# Mutating a minibinder against a beta-galactosidase

How does a small protein grip a surface that is both greasy and highly charged? This site on beta-galactosidase from Fimbriimonas ginsengisoli presents a beta strand with backbone groups available for hydrogen bonding, a methionine and two isoleucines, and many arginines mixed with a few acidic residues. A binder must compensate for the water it displaces from the polar groups.

Target sequence: MIIDRRIEKKNWRLVSADSQQIDEGPAANAIDGRLETYWHTQYDPTTPKYPHEIVVDMGQSTWVEGFRYVPRQDGGVNGRVKGFAFYLSEDGKKWGDPVLKGEFPNTTKPTRLRFDHSQSARYFRFVALSEVNKGPWASAAEIDILRSRK

Starting minibinder, 66 residues: SKTRIFKFNIGGVVYYIEVDVNADGSISPEERKLFARDTAEIAEELNEEELAQFRAIVDAILEELQ

Predicted starting complex, target first:
């Protein structure tokens, strides 16, 4: 059994993504609350190189303790992120050092990761550094932010 | 076995519960004990009104999952 607190996405805004395949995987799909949709980086007509990133404005500053990465759920593996770096910001301009850097397991199950310390943030930046099969892509069905306990 | 997901709002905070269920939709005695333990940690952060709401939701989930 798992219990967590996730920030509601109704006020979330996609700030940017380095690339997206608009037909298959617009970047907004990573924050739409739907597991059947996904962000997929561009592969036609060109394939941008790593790193891949998505930047999101959560609409307000709040206390956060971690994030949740959900791989694509359509049976595809392309873009399943392995190496990552995660950043937080109050203004969407100053990011500092990554609050977390590591590797996801190669699975279709969501991965939840907690920061060393809860902190205040309004923006997050998810950076994909590698893919589980060494492909040039990144994909995500959802990215959630875990809200701190009081 | 399957995973059930429950979503609820208490005090403006959205909670998700993900639980593994048997083929018949019930939960094992072991899952019931873990569920009670893990929900007790959440209860500690709640005020009196929030706690009443949280306990009612937990009881409804346990009743559904039998």
């Amino acid at each position: 059994m798992i219990i967590d607190r996730r920030i509601e996405k109704k006020n979330w805004r996609l700030v940017s993504a380095d690339s997206q395949q608009i037909d298959e995987g617009p970047a907004a799909n990573a924050i739409d609350g739907r597991l059947e949709t996904y962000w997929h980086t561009q592969y036609d007509p060109t394939t941008p190189k790593y790193p891949h990133e998505i930047v999101v404005d959560m609409g307000q500053s709040t206390w956060v303790e971690g994030f949740r990465y959900v791989p694509r759920q359509d049976g595809g593996v392309n873009g399943r992120v392995k190496g990552f770096a995660f950043y937080l910001s109050e203004d969407g301009k100053k990011w500092g050092d990554p609050v977390l850097k590591g590797e996801f397991p190669n699975t279709t199950k969501p991965t939840r990761l907690r920061f060393d310390h809860s902190q205040s943030a309004r923006y997050f930046r998810f950076v994909a550094l590698s893919e589980v099969n060494k492909g040039p892509w990144a994909s995500a069905a959802e990215i959630d932010i875990l809200r701190s306990r009081k | 076995s399957k995973t059930r997901i429950f979503k609820f709002n208490i005090g403006g905070v959205v909670y998700y519960i993900e639980v593994d269920v048997n083929a018949d939709g019930s939960i094992s005695p072991e899952e019931r004990k873990l569920f009670a333990r893990d929900t007790a940690e959440i209860a500690e952060e709640l005020n009196e009104e929030e706690l009443a709401q949280f306990r009612a939701i937990v009881d409804a989930i346990l009743e559904e999952l039998q």

At the start, the binder's second strand pairs with the target's backbone at Ile2 and Asp4, while its first helix covers the target's Met1 and Ile3. Every structure and effect described here comes from computational prediction, not measurement. Each step is compared with the baseline, the best design up to that point.

## Step 1: Tyr16 to Arg

Introducing Tyr16 to Arg into the binder sharply lowers its predicted affinity. Tyr16, on the second strand, forms a backbone hydrogen bond with the target's Asp4 and lies against its Arg6. With arginine, the binder cannot be placed reliably, plausibly because a positive charge now faces Arg6. Tyrosine stays.

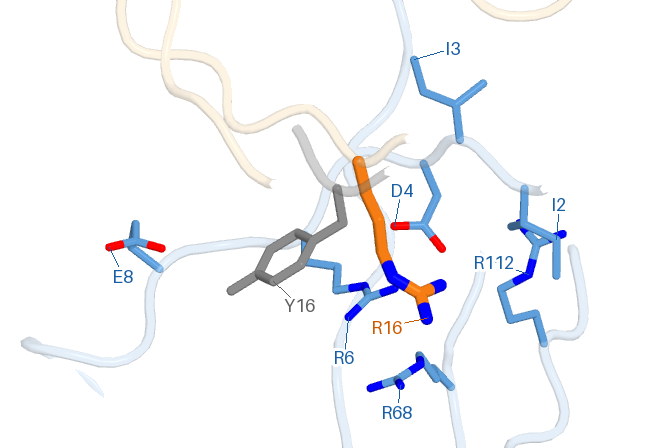
Tyr16 to Arg is overlaid on the baseline pose near target Asp4, Arg6 and Arg68, with the old side chain gray, the new one orange and target residues blue. In every panel, a dashed line is a polar contact in that particular model; the discussion ignores those that don't recur across predictions.

## Step 2: Lys7 to Arg

Following Lys7 to Arg, the binder is expected to bind about as strongly as before. Either residue reaches from the first strand to form a salt bridge with the target's Glu8, so the shared charge seems to matter more than shape. The baseline keeps lysine.

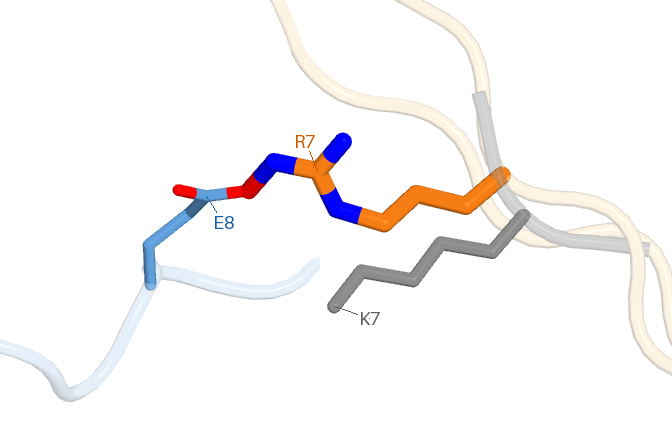
Lys7 to Arg is shown beside target Glu8.

## Step 3: Glu45 to Leu

The prediction for Glu45 to Leu is greatly impaired binding. Glu45, on the first helix, forms a salt bridge with the target's Arg5 and rests against its Arg149. The variant has no dependable pose, probably because leucine cannot complement these charges, and it is dropped.

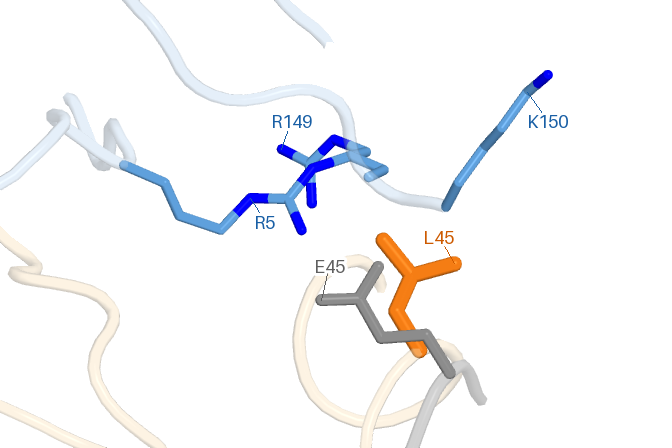
Glu45 to Leu is shown with target Arg5, Arg149 and Lys150.

## Step 4: Lys2 to Tyr

Introducing Lys2 to Tyr raises the binder's predicted affinity. Neither residue at this first-strand position makes lasting contact with the target, so the contacts do not explain the gain. Tyrosine suits beta strands and may steady the fold. Tyr2 joins the baseline.

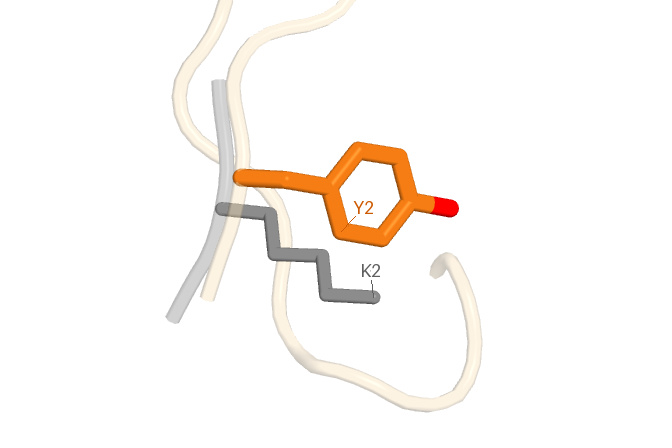
Lys2 to Tyr is shown with no target residue near enough to draw.

## Step 5: Lys7 to Phe and Tyr16 to Phe

Following Lys7 to Phe and Tyr16 to Phe, modelled binding is much weaker, and the binder's placement is uncertain. The first mutation removes the charge that pairs with the target's Glu8, while the second removes only a hydroxyl from the ring beside its Arg6. The lost salt bridge is a reasonable suspect, but neither mutation is tested alone. Both are discarded.

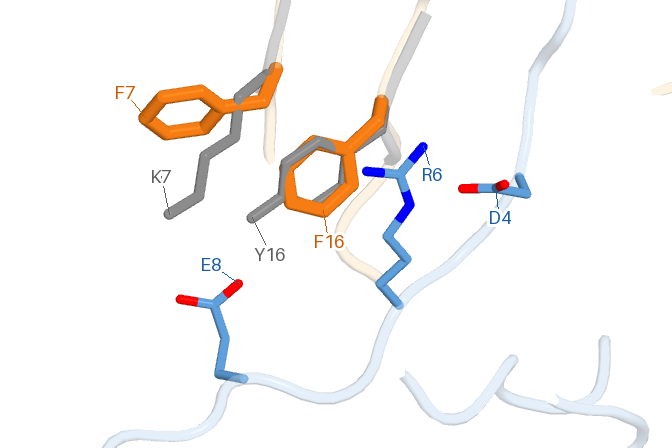
Lys7 to Phe and Tyr16 to Phe are overlaid on the baseline pose near target Asp4, Arg6 and Glu8.

## Step 6: Glu18 to Arg

For Glu18 to Arg, the computed result is severely impaired binding. Glu18, on the second strand, pairs its backbone with the target's Ile2 and forms salt bridges with target Arg6, Arg68 and Arg112. Reversing the charge likely turns attraction into repulsion, and no convincing complex emerges. Glutamate stays.

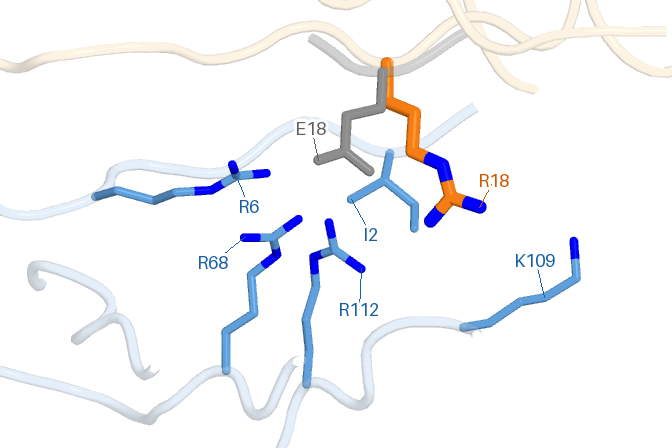
Glu18 to Arg is overlaid on the baseline pose near target Ile2, Arg6, Arg68 and Arg112.

## Step 7: Asp38 to Glu

Introducing Asp38 to Glu leaves predicted affinity about the same. Both acids sit on the first helix against the target's Met1 and Ile3, where the extra methylene apparently fits without adding much. The baseline keeps aspartate.

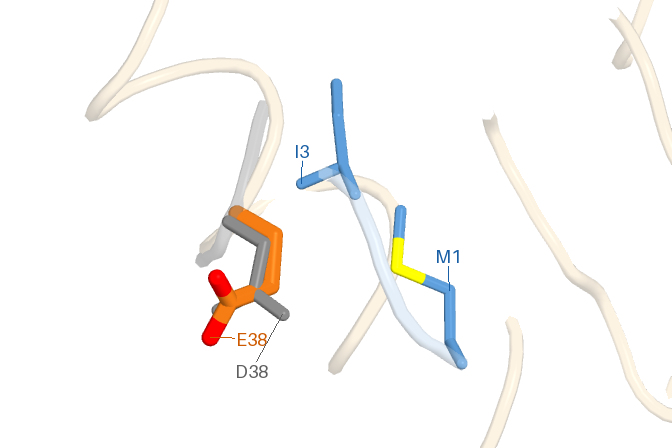
Asp38 to Glu is shown with target Met1 and Ile3.

## Step 8: Glu18 to Met and Glu41 to Lys

Following Glu18 to Met and Glu41 to Lys, the binder is predicted to bind far more weakly, with no reliable pose. Methionine cannot replace Glu18's salt bridges to the target's arginines, whereas Glu41, on the first helix, has no persistent contact to lose. This points toward position 18 without isolating it. Neither mutation is kept.

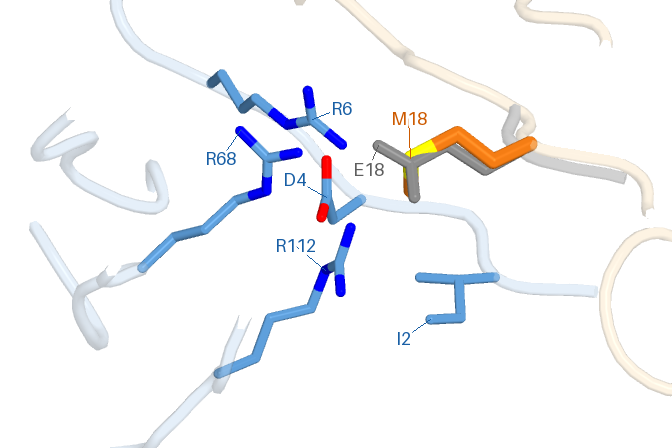
Glu18 to Met is overlaid on the baseline pose near target Arg6, Arg68 and Arg112.

## Step 9: Glu41 to Arg

The prediction for Glu41 to Arg is improved binding. Where glutamate has no regular partner, arginine lies against the target's Met1 and hydrogen bonds to the backbone of its Ile3. The binder's Asp38 also gains hydrogen bonds to the target backbone at Ile2 and Ile3, although binder Glu31 and Phe35 let go of Met1.

Arg41 comes close to the target's Arg5 and Arg114, so the new contacts appear to outweigh some repulsion. It joins the baseline.

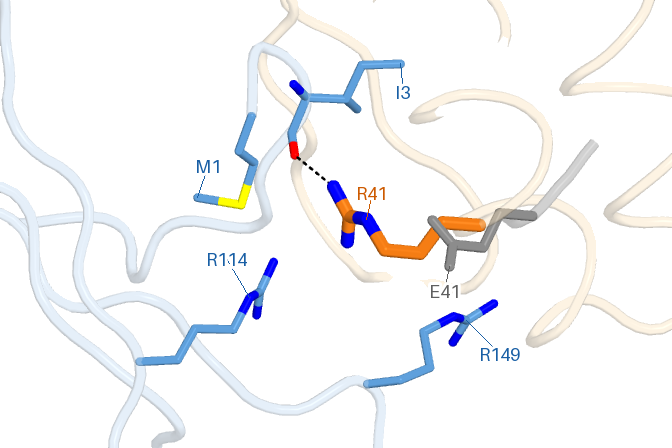
Glu41 to Arg is shown with target Met1, Ile3, Arg114 and Arg149.

## Step 10: Tyr16 to Glu

Introducing Tyr16 to Glu greatly lowers predicted affinity. Glutamate keeps the backbone bond to the target's Asp4 and adds salt bridges to its Arg6 and Arg68, but puts a negative charge beside that aspartate. The pose shifts: binder Glu18 loses its bridges to those same arginines, and binder Lys7 loses its bridge to target Glu8.

The new charge pairs thus seem to come at the expense of existing ones. With both charges faring badly here, a neutral ring looks the better fit, and tyrosine stays.

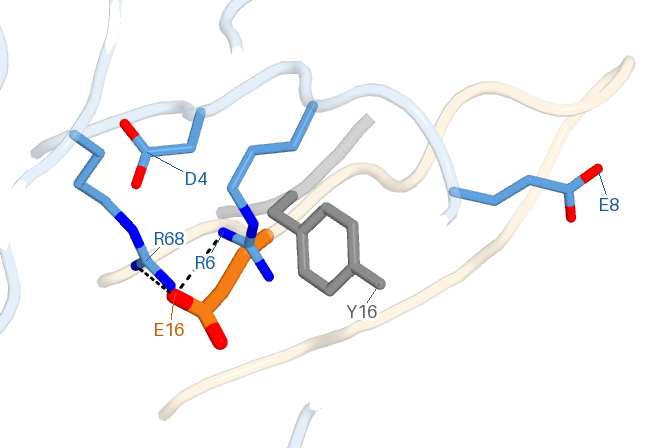
Tyr16 to Glu is shown with target Asp4, Arg6, Glu8 and Arg68.

## Step 11: Ile10 to Val and Glu31 to Pro

Following Ile10 to Val and Glu31 to Pro, computed binding is much weaker, with no trustworthy pose. Ile10, on the first strand, only grazes the target's Arg149, and Glu31 only brushes its Ile2. Such light contacts explain little. Proline may distort the first helix, but the effects cannot be separated, and both mutations are dropped.

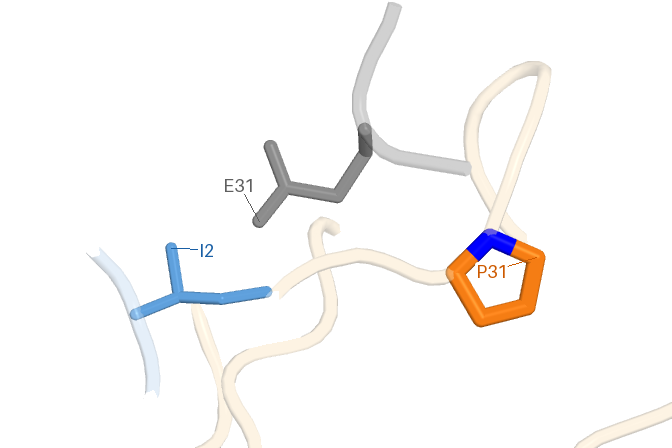
Glu31 to Pro is overlaid on the baseline pose near target Ile2.

## Step 12: Val13 to Glu and Val21 to Phe

For Val13 to Glu with Val21 to Phe, the modelled result is improved binding. Both lie on the second strand. Val13 touches the target's Arg5, Arg147 and Arg149; glutamate stays against the last two and adds a salt bridge to Arg149. Position 21 has no consistent target contact with either side chain.

Elsewhere, binder Val19 and Phe35 regain contact with target Met1, while binder Asp38 loses it and Glu18 gives up its bridge to target Arg112. The new salt bridge is an appealing explanation, but the gain belongs to the pair. Both enter the baseline.

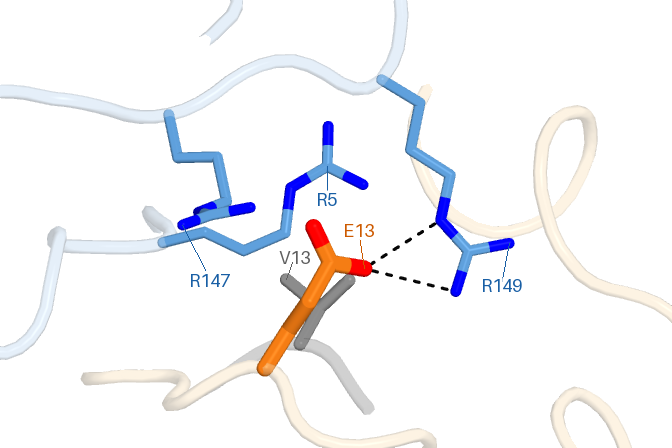
Val13 to Glu is shown with target Arg5, Arg147 and Arg149.

## Step 13: Glu30 to Ala and Val58 to Leu

Introducing Glu30 to Ala and Val58 to Leu sharply lowers predicted affinity. Position 30, on the first helix, has no stable target contact before or after, and Leu58, on the second, just reaches the target's Ile3. Although some hydrogen bonds form elsewhere, the baseline's salt bridge from Arg41 to target Glu65 disappears, as does binder Leu62's contact with target Met1. Altered helix packing may be responsible. Neither mutation is kept.

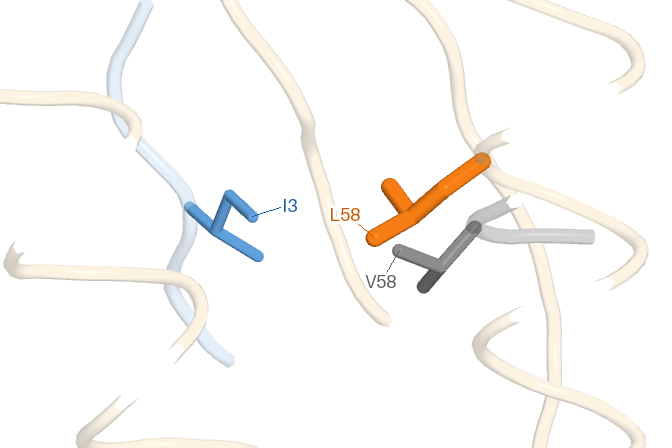
Val58 to Leu is shown beside target Ile3.

## Step 14: Leu34 to Arg and Ala56 to Glu

Following Leu34 to Arg and Ala56 to Glu, the binder is expected to bind far more weakly. Neither original residue regularly touches the target. Arg34, on the first helix, now meets target Ile2, while Glu56, on the second, finds no partner. Despite a few new polar contacts, binder Glu13 loses its bridge to target Arg149, and binder Leu62 leaves target Met1. The pair is discarded.

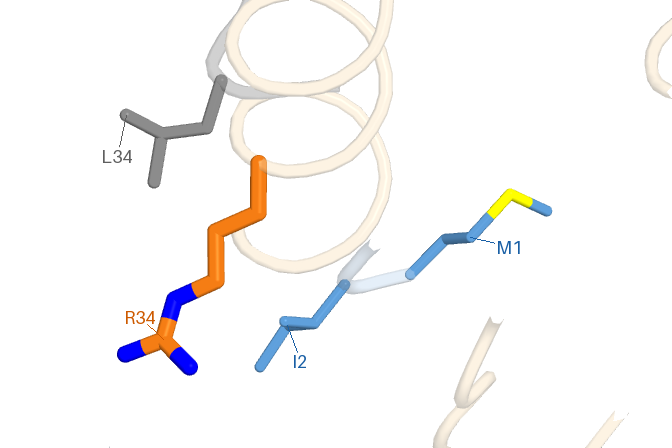
Leu34 to Arg is shown with target Met1 and Ile2.

## Step 15: Leu34 to Arg

The prediction for Leu34 to Arg alone is greatly impaired binding, so this mutation does harm without Glu56. Arginine only skims the target's Met1 and Ile2, which does not explain the loss. Leucine may support the binder's own packing, or the added charge may suit this basic site poorly. Leucine stays.

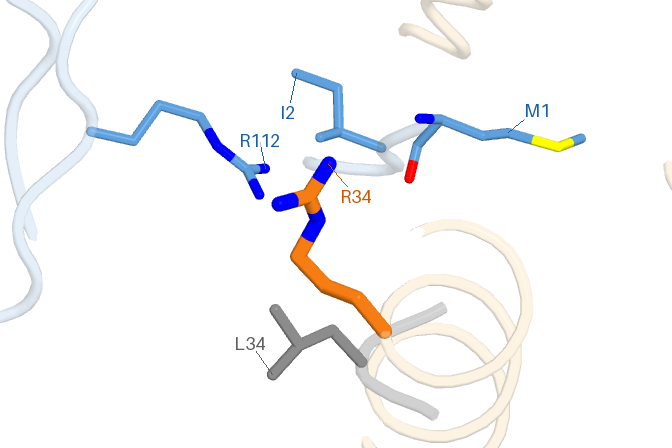
Leu34 to Arg is shown with target Met1, Ile2 and Arg112.

## Step 16: Glu45 to Asp and Val58 to Leu

Introducing Glu45 to Asp and Val58 to Leu lowers predicted affinity. Aspartate preserves the salt bridge to the target's Arg5 and the contacts with its Arg149, while Leu58 again grazes target Ile3. The contacts offer no clear cause. Leu58 appears in two losing variants, which makes it a suspect, though it is never isolated. The baseline is unchanged.

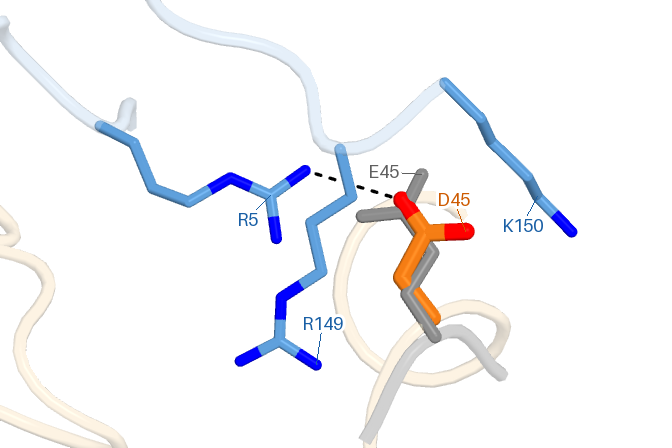
Glu45 to Asp is shown with target Arg5, Arg149 and Lys150.

## What this target wants from a binder

The best design carries Lys2 to Tyr, Val13 to Glu, Val21 to Phe and Glu41 to Arg. Its interface is modelled with confidence, and its predicted binding is far better than the starting design's.

Final sequence: SYTRIFKFNIGGEVYYIEVDFNADGSISPEERKLFARDTARIAEELNEEELAQFRAIVDAILEELQ

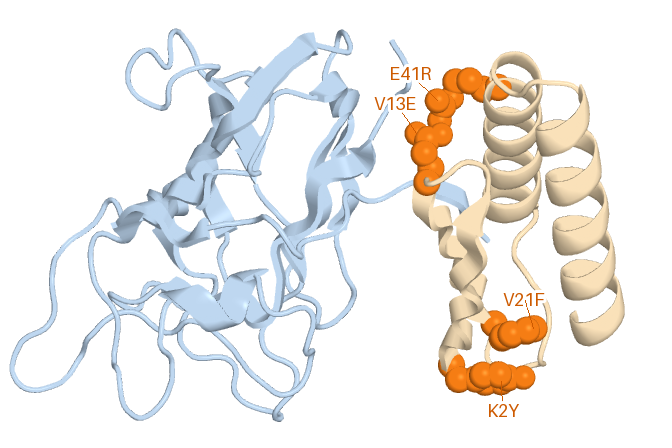
The final complex shows the target in pale blue and the binder in pale orange, with side chains that differ from the start as orange spheres.

The predictions favor a binder strand whose positions 14, 16 and 18 pair with the target's backbone, backed by hydrophobic side chains (Ile17, Val19, Phe35, Ile42, Phe54 and Leu62) around the target's Met1 and Ile3. They favor acids facing the target's arginines: binder Glu18 toward Arg6 and Arg68, Glu45 toward Arg5, and probably Glu13 toward Arg149. On the binder, they also favor tyrosine at 16, lysine or arginine at 7, a far-reaching arginine at 41 and, away from the interface, tyrosine at 2.

They argue against charging binder position 16, removing the acids at 18 or 45, and placing arginine at 34. Proline at 31 and leucine at 58 also look risky, though that evidence comes only from paired mutations.